The target is a tellurite resistance methyltransferase TehB-like domain-containing protein from Oceanospirillaceae.

Target sequence, possibly a single domain: MNELPKAQVKWDKRYQDKAAAPKSPSAPQYLQRNWKSLRSGRALDLAAGDGAVSLYLADKGFDVSAVDISTVGLSLLNENMKQQGYEVSTSAMDLECAEADLSSLGLFDSIVISRYKPIDLLWPKLIDLLKPEGTLLITTFNLMHHQRTGFSQRFCLQPNEYIDRFNGLSLLSYEADIDASGEDGYLFAKKSAESG

Starting nanobody binder, numbered sequentially along the chain: QVQLVESGGRLVQTGGSLRLSCAASGDTFIIDNMGWFRQAPGKEREFVAAIEWDDGSTYYADSVAGRFTISRDNAKNTVALQMNSLKPEDTAIYYCAADPGYRGGYPWDYWGQGTQVTVSS

Predicted complex (target, then binder):
Amino acid sequence: MNELPKAQVKWDKRYQDKAAAPKSPSAPQYLQRNWKSLRSGRALDLAAGDGAVSLYLADKGFDVSAVDISTVGLSLLNENMKQQGYEVSTSAMDLECAEADLSSLGLFDSIVISRYKPIDLLWPKLIDLLKPEGTLLITTFNLMHHQRTGFSQRFCLQPNEYIDRFNGLSLLSYEADIDASGEDGYLFAKKSAESG
Amino acid sequence: QVQLVESGGRLVQTGGSLRLSCAASGDTFIIDNMGWFRQAPGKEREFVAAIEWDDGSTYYADSVAGRFTISRDNAKNTVALQMNSLKPEDTAIYYCAADPGYRGGYPWDYWGQGTQVTVSS
Repeated sequence: MNELPKAQVKWDKRYQDKAAAPKSPSAPQYLQRNWKSLRSGRALDLAAGDGAVSLYLADKGFDVSAVDISTVGLSLLNENMKQQGYEVSTSAMDLECAEADLSSLGLFDSIVISRYKPIDLLWPKLIDLLKPEGTLLITTFNLMHHQRTGFSQRFCLQPNEYIDRFNGLSLLSYEADIDASGEDGYLFAKKSAESG
Repeated sequence: QVQLVESGGRLVQTGGSLRLSCAASGDTFIIDNMGWFRQAPGKEREFVAAIEWDDGSTYYADSVAGRFTISRDNAKNTVALQMNSLKPEDTAIYYCAADPGYRGGYPWDYWGQGTQVTVSS
């Protein structure tokens, strides 16, 4: 019998605490401003937590799959989606593990990442999950959020961190410190092979 | 659940010193960092200082840098704020906070009830 990974135990416990005193955060502003520029179809909510982004995307007509390390978080996500009449595919996965195998999820028209900074090794895997002309949106805390609130800077984006960073992606939109929020937003499209 | 309890707030003279303490109990294994915030009457709550659980790195708001020191005692799950060279503008309710780390919806999810610090002229 294997012990549950420590990161999963940590996040399961945090979501148990959250279920006892629930809050309903809205989808991030950058997603609200740019969802029409996402390629419609299958969308991945990466590090989905309890599902604010998943619910938003389902309301907009996307076929949503959610990935998170916490089975408790995904159970809350699934219950919230069912209450609104939506179905969602969920997968529990440790995205911080170098051996994480995302290929079993299939391909996506869009990937959305909210308030999570992927490790560098995850990025090639994420790009491979995109269909041709698929879109990827990431919005999360920046260095100014760290400076204003003390939130750990290792989880914060540096200024312009993703500009010219990914050979397989074209930048469609970028907004720094959205409404002085301490969050940056990037929207990418997957480059065509041979043309890149 | 994580519970945070502050202590040590009181009235002090301008130029004086004060040490605040915060004890964490319950499921403390979920904490990634801890910090102090403060709220003066009629103002929004503001960041004061934070300390990373793993490597002990510390961060300070510009208004307190050089005067305040945050420290931790891992054996007792406590964090302290040493406040020196106190000014009347340091008057506030001081809150201990804890953050589970690397992703979120809710940074700084856990809060104490606060302890009053008053700095007289």

All structures and binding effects here are computed predictions, not measurements.

## Trial 1: G101T and P107L

Problem: Is the variant with G101T and P107L, both in CDR3, predicted to bind worse than the reference, our starting design?

Solution: Yes, far worse, with no reliable pose. In the reference, Gly101 grazes the target's Trp11, Phe151 and Phe155, while Pro107 rests against its Phe141 and Phe151. Replacing flexible glycine and rigid proline may reshape the loop, but either substitution could be responsible.

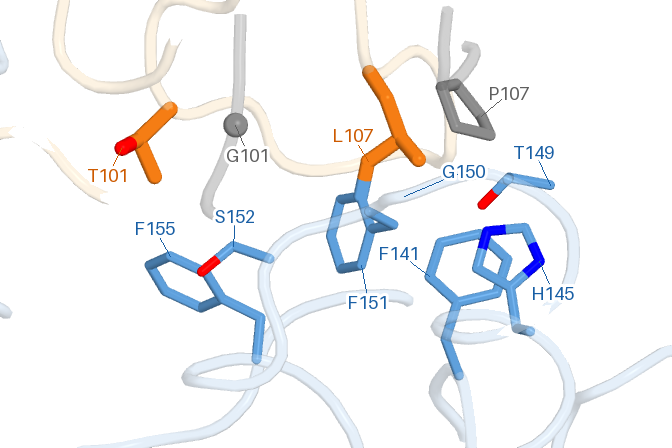
G101T and P107L near the target's Phe141, Phe151 and Phe155, with old side chains gray, new ones orange and target residues blue. Here and below, any dashes link polar atoms that lie close in one sampled model; a bond that most other predictions lack is treated as absent in the text.

## Trial 2: N33Q

Problem: If N33Q is made in CDR1, would you expect a stronger or weaker binder?

Solution: Stronger, by prediction. Asn33 only brushes the target's loop from Gly150 to Ser152. Gln33 hydrogen-bonds to the backbone of Gly150 and Ser152 and packs against Phe151 and Ser152. One extra methylene apparently brings the amide within reach, outweighing a lost salt bridge between the binder's Asp32 and the target's Lys10. This variant becomes the reference.

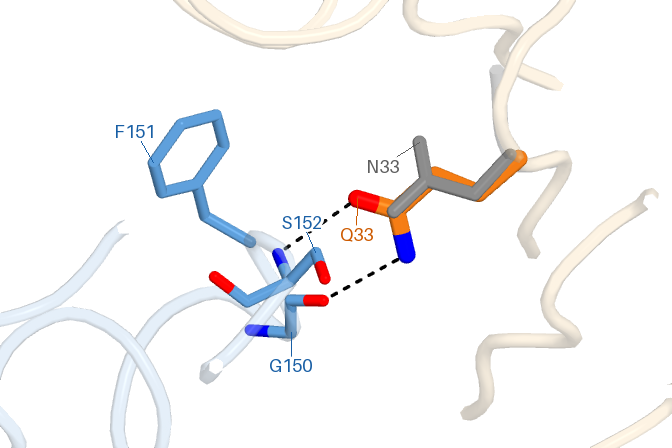
N33Q beside the target's Gly150, Phe151 and Ser152.

## Trial 3: Q33H and W108T

Problem: Which better describes the variant with Q33H in CDR1 and W108T in CDR3: a stronger predicted binder than the reference, or a weaker one?

Solution: A much weaker one, whose placement is uncertain. The pair removes both Gln33's amide and the ring of Trp108, which hydrogen-bonds to the target's Thr149 backbone and lies against Gly150. Two holds on the same target loop change together, so we cannot apportion the loss.

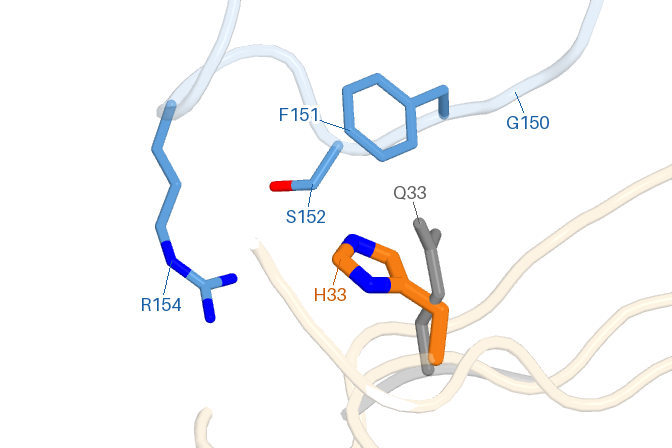
Q33H, laid onto the earlier design's pose, with the target's Gly150, Phe151, Ser152 and Arg154.

## Trial 4: I30S and Q33S

Problem: Would I30S and Q33S, both in CDR1, hurt how this binder sticks to the target?

Solution: Yes, they are predicted to hurt badly, and no dependable pose emerges. Ile30 packs against the target's helical Lys10 and Lys13, whose long carbon chains can suit a hydrophobic partner. Serine offers little such surface, and at position 33 it is probably too short to replace glutamine. Neither effect is isolated.

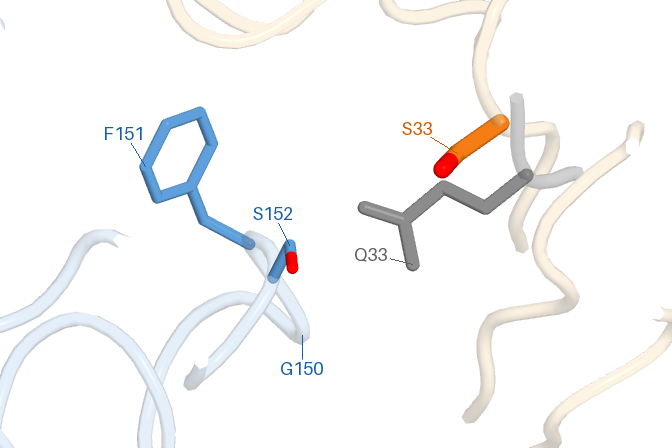
Q33S with the target's Gly150, Phe151 and Ser152.

## Trial 5: Y102F and Y106K

Problem: Is predicted binding lower or higher after Y102F and Y106K in CDR3?

Solution: Much lower, without a credible pose. Tyr102 sits against the target's Tyr116 and Phe155. Tyr106 leans on the target's Arg115 and makes a backbone hydrogen bond to Arg14. Phenylalanine removes just a hydroxyl, whereas lysine brings positive charge near two arginines. Repulsion is plausible, though the pairing leaves it unproven.

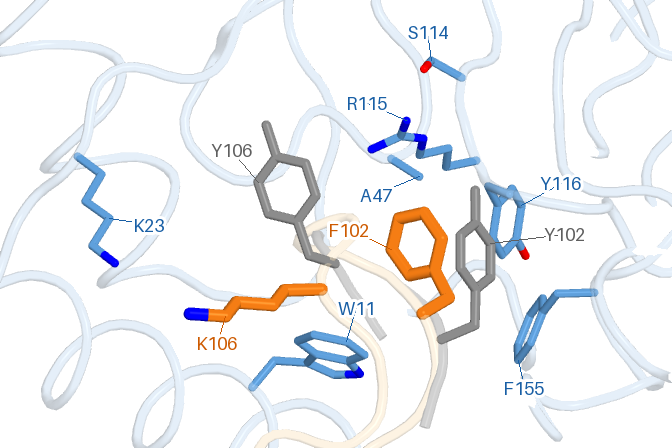
Y102F and Y106K among the target's Trp11, Arg115, Tyr116 and Phe155.

## Trial 6: P100W

Problem: True or false: relative to the reference, P100W in CDR3 is predicted to favor binding.

Solution: False; it is predicted to disfavor binding strongly, and the complex cannot be placed with confidence. Pro100 fits against the target's Arg14 while its backbone hydrogen-bonds to Lys10. Tryptophan may be too bulky beside this helix, and it gives up proline's restraint on the loop.

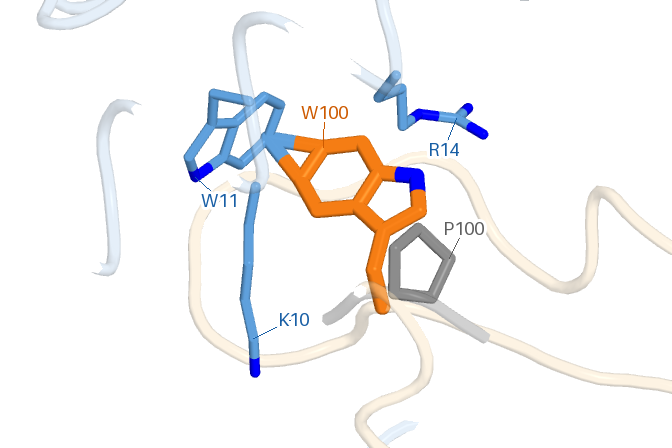
P100W by the target's Lys10, Trp11 and Arg14.

## Trial 7: Y110R

Problem: Is the Y110R variant, altered in CDR3, expected to bind worse than the reference?

Solution: Yes, far worse, with no trustworthy pose. Tyr110 hydrogen-bonds to the target's Asp17. Arginine might seem a natural partner for aspartate, but the target's Arg14 is also close and may repel it.

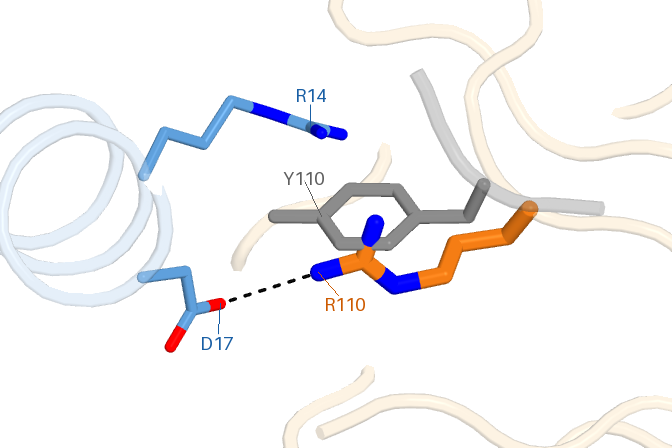
Y110R near the target's Arg14 and Asp17.

## Trial 8: D99E

Problem: If D99E is made in CDR3, would you predict a stronger or weaker binder?

Solution: Much weaker in the model, which settles on no firm pose. Asp99 packs against the target's Phe151. Glutamate keeps the charge and adds one methylene, so perhaps space is tight or aspartate supports the loop's shape. That lone contact does not explain so large a loss.

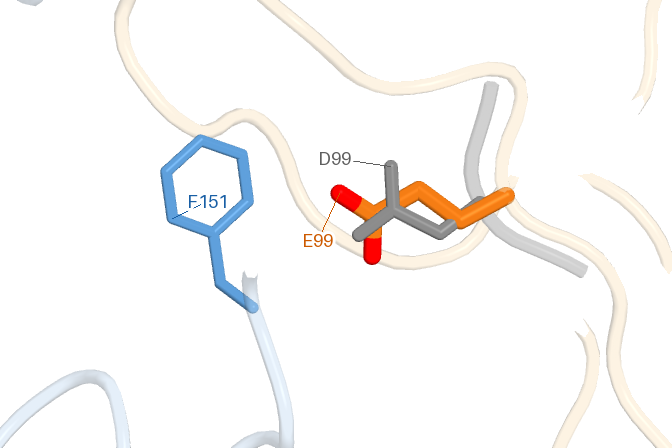
D99E next to the target's Phe151.

## Trial 9: F29E and P107I

Problem: With F29E in CDR1 and P107I in CDR3, is the variant a stronger predicted binder than the reference, or a weaker one?

Solution: A far weaker one, with an unresolved pose. Phe29 covers the target's Val9, Lys10 and Lys13. Glutamate complements lysine's charge but cannot supply the ring's broad nonpolar surface. Pro107, the partner of the target's Phe141 and Phe151 in the starting design, is also replaced, so the cause remains ambiguous.

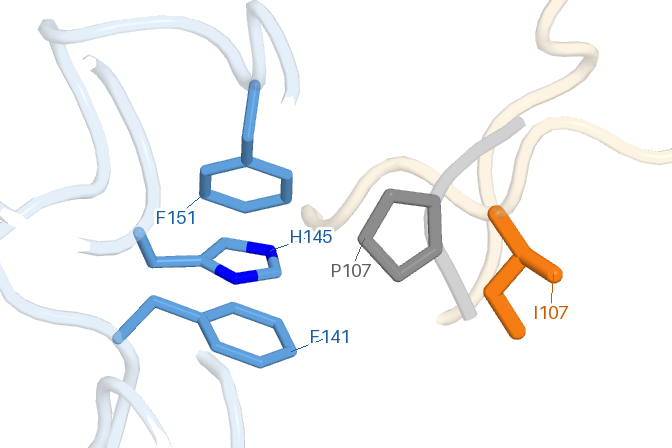
P107I with the target's Phe141, His145 and Phe151.

## Trial 10: Y102E

Problem: Would Y102E in CDR3 hurt the binder's hold on the target?

Solution: Yes, it is predicted to hurt greatly. Tyr102 packs against the target's Tyr116 and Phe155, whereas Glu102 merely skims Phe155. A carboxylate is probably ill suited to these aromatic surroundings. Elsewhere, the binder's Gln1 loses its backbone hydrogen bond to the target's Asp17, and Phe29 slips off the target's Lys13.

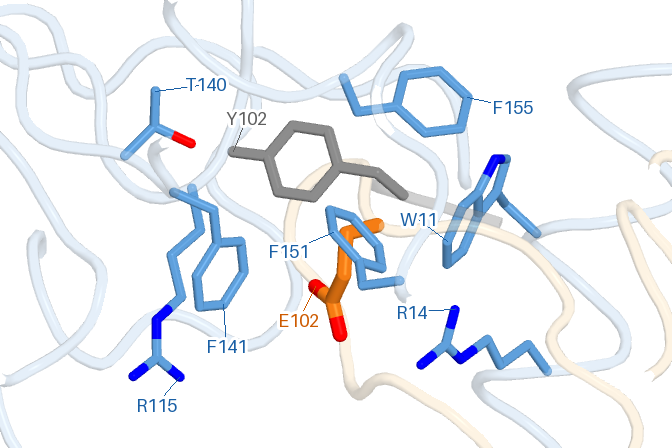
Y102E among the target's Trp11, Phe141, Phe151 and Phe155.

## Trial 11: I30W

Problem: Is computed binding lower or higher after I30W in CDR1?

Solution: Far lower. Ile30 touches the target's Lys10 and Lys13; Trp30 keeps only Lys10, adding a backbone hydrogen bond to it. The binder's Phe29 also loses Lys13, and Gln1 loses its bond to the target's Asp17. The large ring seems to unsettle the fit along the helix by more than one new bond can repay.

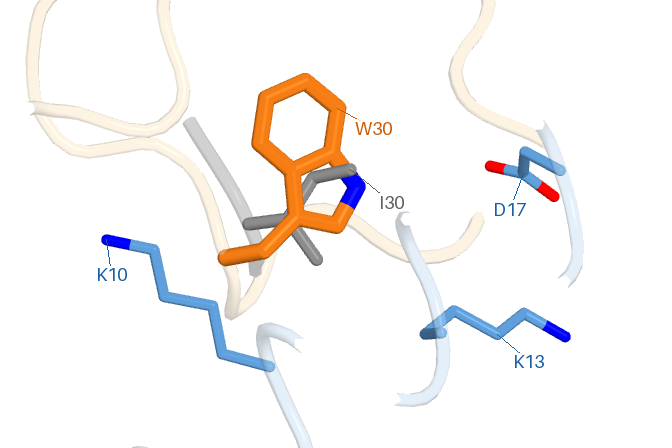
I30W alongside the target's Lys10, Lys13 and Asp17.

## Trial 12: Y106E

Problem: True or false: relative to the reference, Y106E in CDR3 is expected to favor binding.

Solution: True, according to the prediction. Glu106 trades tyrosine's packing on the target's Arg115 and backbone hydrogen bond to Arg14 for a salt bridge with Arg115. The binder's Gly105 also gains a backbone hydrogen bond to Arg115. Charge pairing probably explains the gain, consistent with the poor showing of the Lys106 variant. This design becomes the reference.

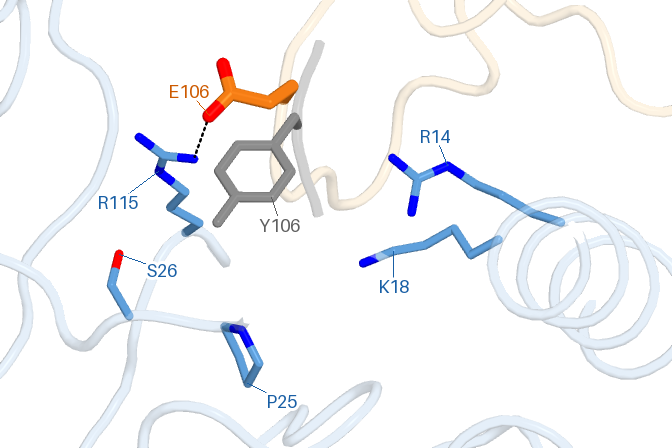
Y106E with the target's Arg14, Lys18 and Arg115.

## Trial 13: D27E

Problem: Does the D27E variant, altered in CDR1, have worse predicted binding than the reference?

Solution: Yes, much worse. Yet Glu27, like Asp27, packs against the target's Lys13 and forms a salt bridge with it. Farther away, the binder's Pro107 and Trp108 lose contact with the target's His145 and Phe151, respectively, while Glu106 gains a backbone hydrogen bond to the target's Arg14. The local contacts leave the drop unexplained.

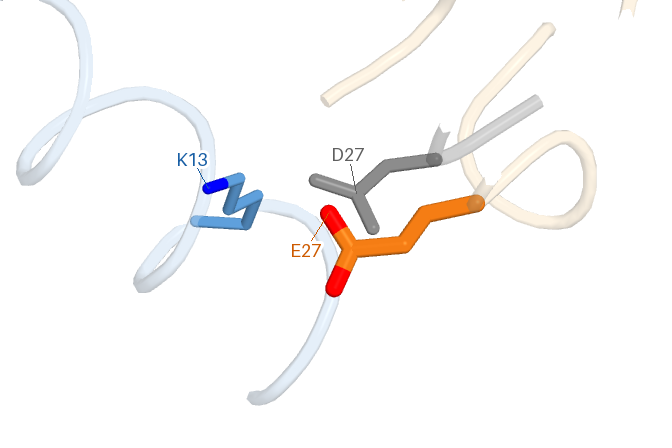
D27E beside the target's Lys13.

## Trial 14: E52Y and Y102M

Problem: If E52Y in CDR2 and Y102M in CDR3 are made, would you expect a stronger or weaker binder?

Solution: Stronger, as modelled. Glu52 hydrogen-bonds to the target's Ser152 and forms a salt bridge with Arg154. Tyr52 instead packs against Ser152 and bonds to the Gly150 backbone, while the binder's Asp54 takes over the salt bridge. Met102, flexible and nonpolar, retains tyrosine's contacts with the target's Trp11, Tyr116 and Phe155 and adds Glu96.

There are costs: the binder's Gln33 loses its Gly150 bond and Ser152 packing, and Pro107 leaves the target's Phe141. Neither substitution can be credited alone, and both enter the reference.

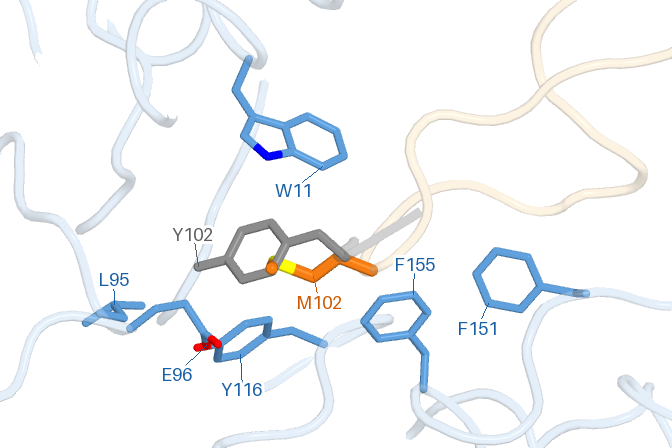
Y102M among the target's Trp11, Glu96, Tyr116 and Phe155.

## Trial 15: G104Q

Problem: Which better describes the G104Q variant, altered in CDR3: a stronger predicted binder than the reference, or a weaker one?

Solution: A much weaker one. Gly104 lightly touches the target's Trp11, Phe141 and Phe151. Gln104 reaches the target's Ala48 and Gly49, hydrogen-bonding to the Ala48 backbone, and the binder's Pro107 gains contact with Phe151. However, Met102 loses the target's Glu96, Tyr116 and Phe155. Accommodating a side chain here apparently shifts the loop.

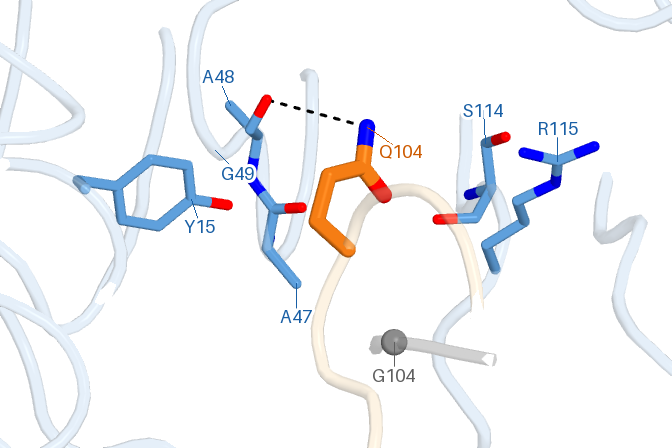
G104Q near the target's Ala48 and Gly49, with the old binder laid onto the new pose.

## Trial 16: F29I and A50N

Problem: Would F29I in CDR1 and A50N in CDR2 hurt binding to the target?

Solution: Yes, severe harm is predicted, with no convincing pose. Isoleucine is hydrophobic but may not span the target's Val9, Lys10 and Lys13 as Phe29 does. Ala50 just grazes the target's Gly150, where a larger, polar asparagine may fit poorly. Either could account for the loss.

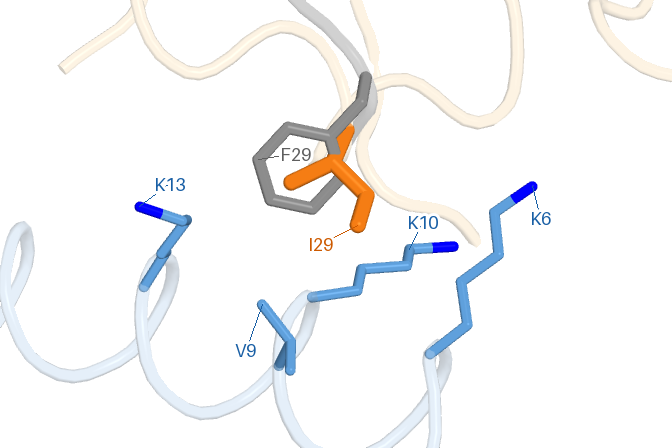
F29I by the target's Val9, Lys10 and Lys13.

## Trial 17: G104V

Problem: Is predicted binding lower or higher after G104V in CDR3?

Solution: Much lower. Val104 replaces glycine's faint aromatic contacts with packing against the target's Gly49. The binder's Gln33 and Pro107 also gain contact with the target's Ser152 and Phe151, respectively, so the contacts do not explain the decline. Since glutamine also fares poorly here, the loop may need glycine's small size or backbone freedom.

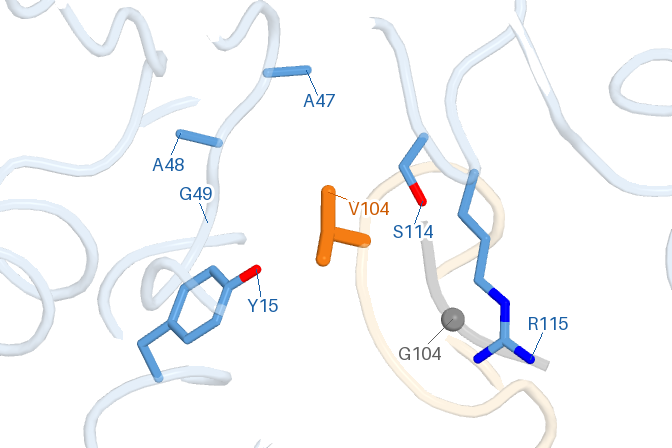
G104V near the target's Ala48 and Gly49, with the old binder laid onto the new pose.

## What the predictions favor

The best design comes from trial 14 and carries N33Q, E52Y, Y102M and Y106E. It is predicted to bind far better than the starting design, with a confidently modelled interface.

Its sequence: QVQLVESGGRLVQTGGSLRLSCAASGDTFIIDQMGWFRQAPGKEREFVAAIYWDDGSTYYADSVAGRFTISRDNAKNTVALQMNSLKPEDTAIYYCAADPGMRGGEPWDYWGQGTQVTVSS

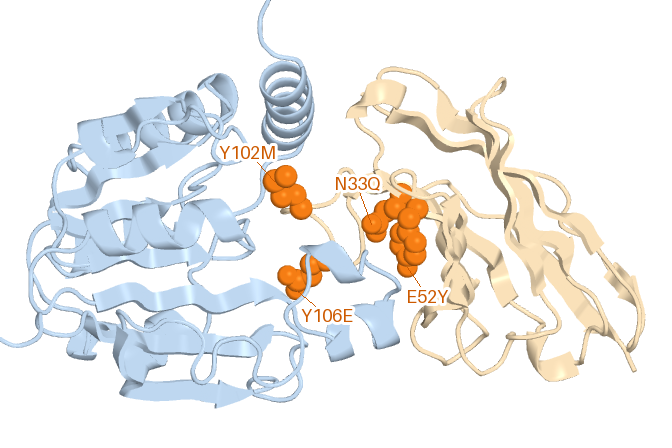
The whole final complex, with the target pale blue, the binder pale orange and side chains that differ from the start as orange spheres.

Along the target's helix from Val9 to Asp17, the predictions favor keeping the binder's Phe29, Ile30 and Pro100 for nonpolar packing, and Tyr110 for its hydrogen bond. At the target's Thr149 to Ser152, they favor side chains that both pack and bond to the backbone: Gln33, Tyr52 and Trp108. Among the target's Trp11, Tyr116 and Phe155, they favor an uncharged, largely hydrophobic residue at binder position 102, with methionine supported only alongside Tyr52.

Charges are best matched locally. The binder's Glu106 pairs with the target's Arg115, despite lying near its Glu183. Likewise, the binder's Asp32 and Asp54 pair with Arg154, Asp109 with Arg14, and Arg103 with Asp68.

The predictions argue against extra bulk at binder positions 30, 100 and 104, glutamate at 102, arginine at 110, and lengthening Asp27 or Asp99. Less certainly, since they are tested only in pairs, they discourage lysine at 106 and replacing Phe29, Ala50, Gly101, Pro107 or Trp108.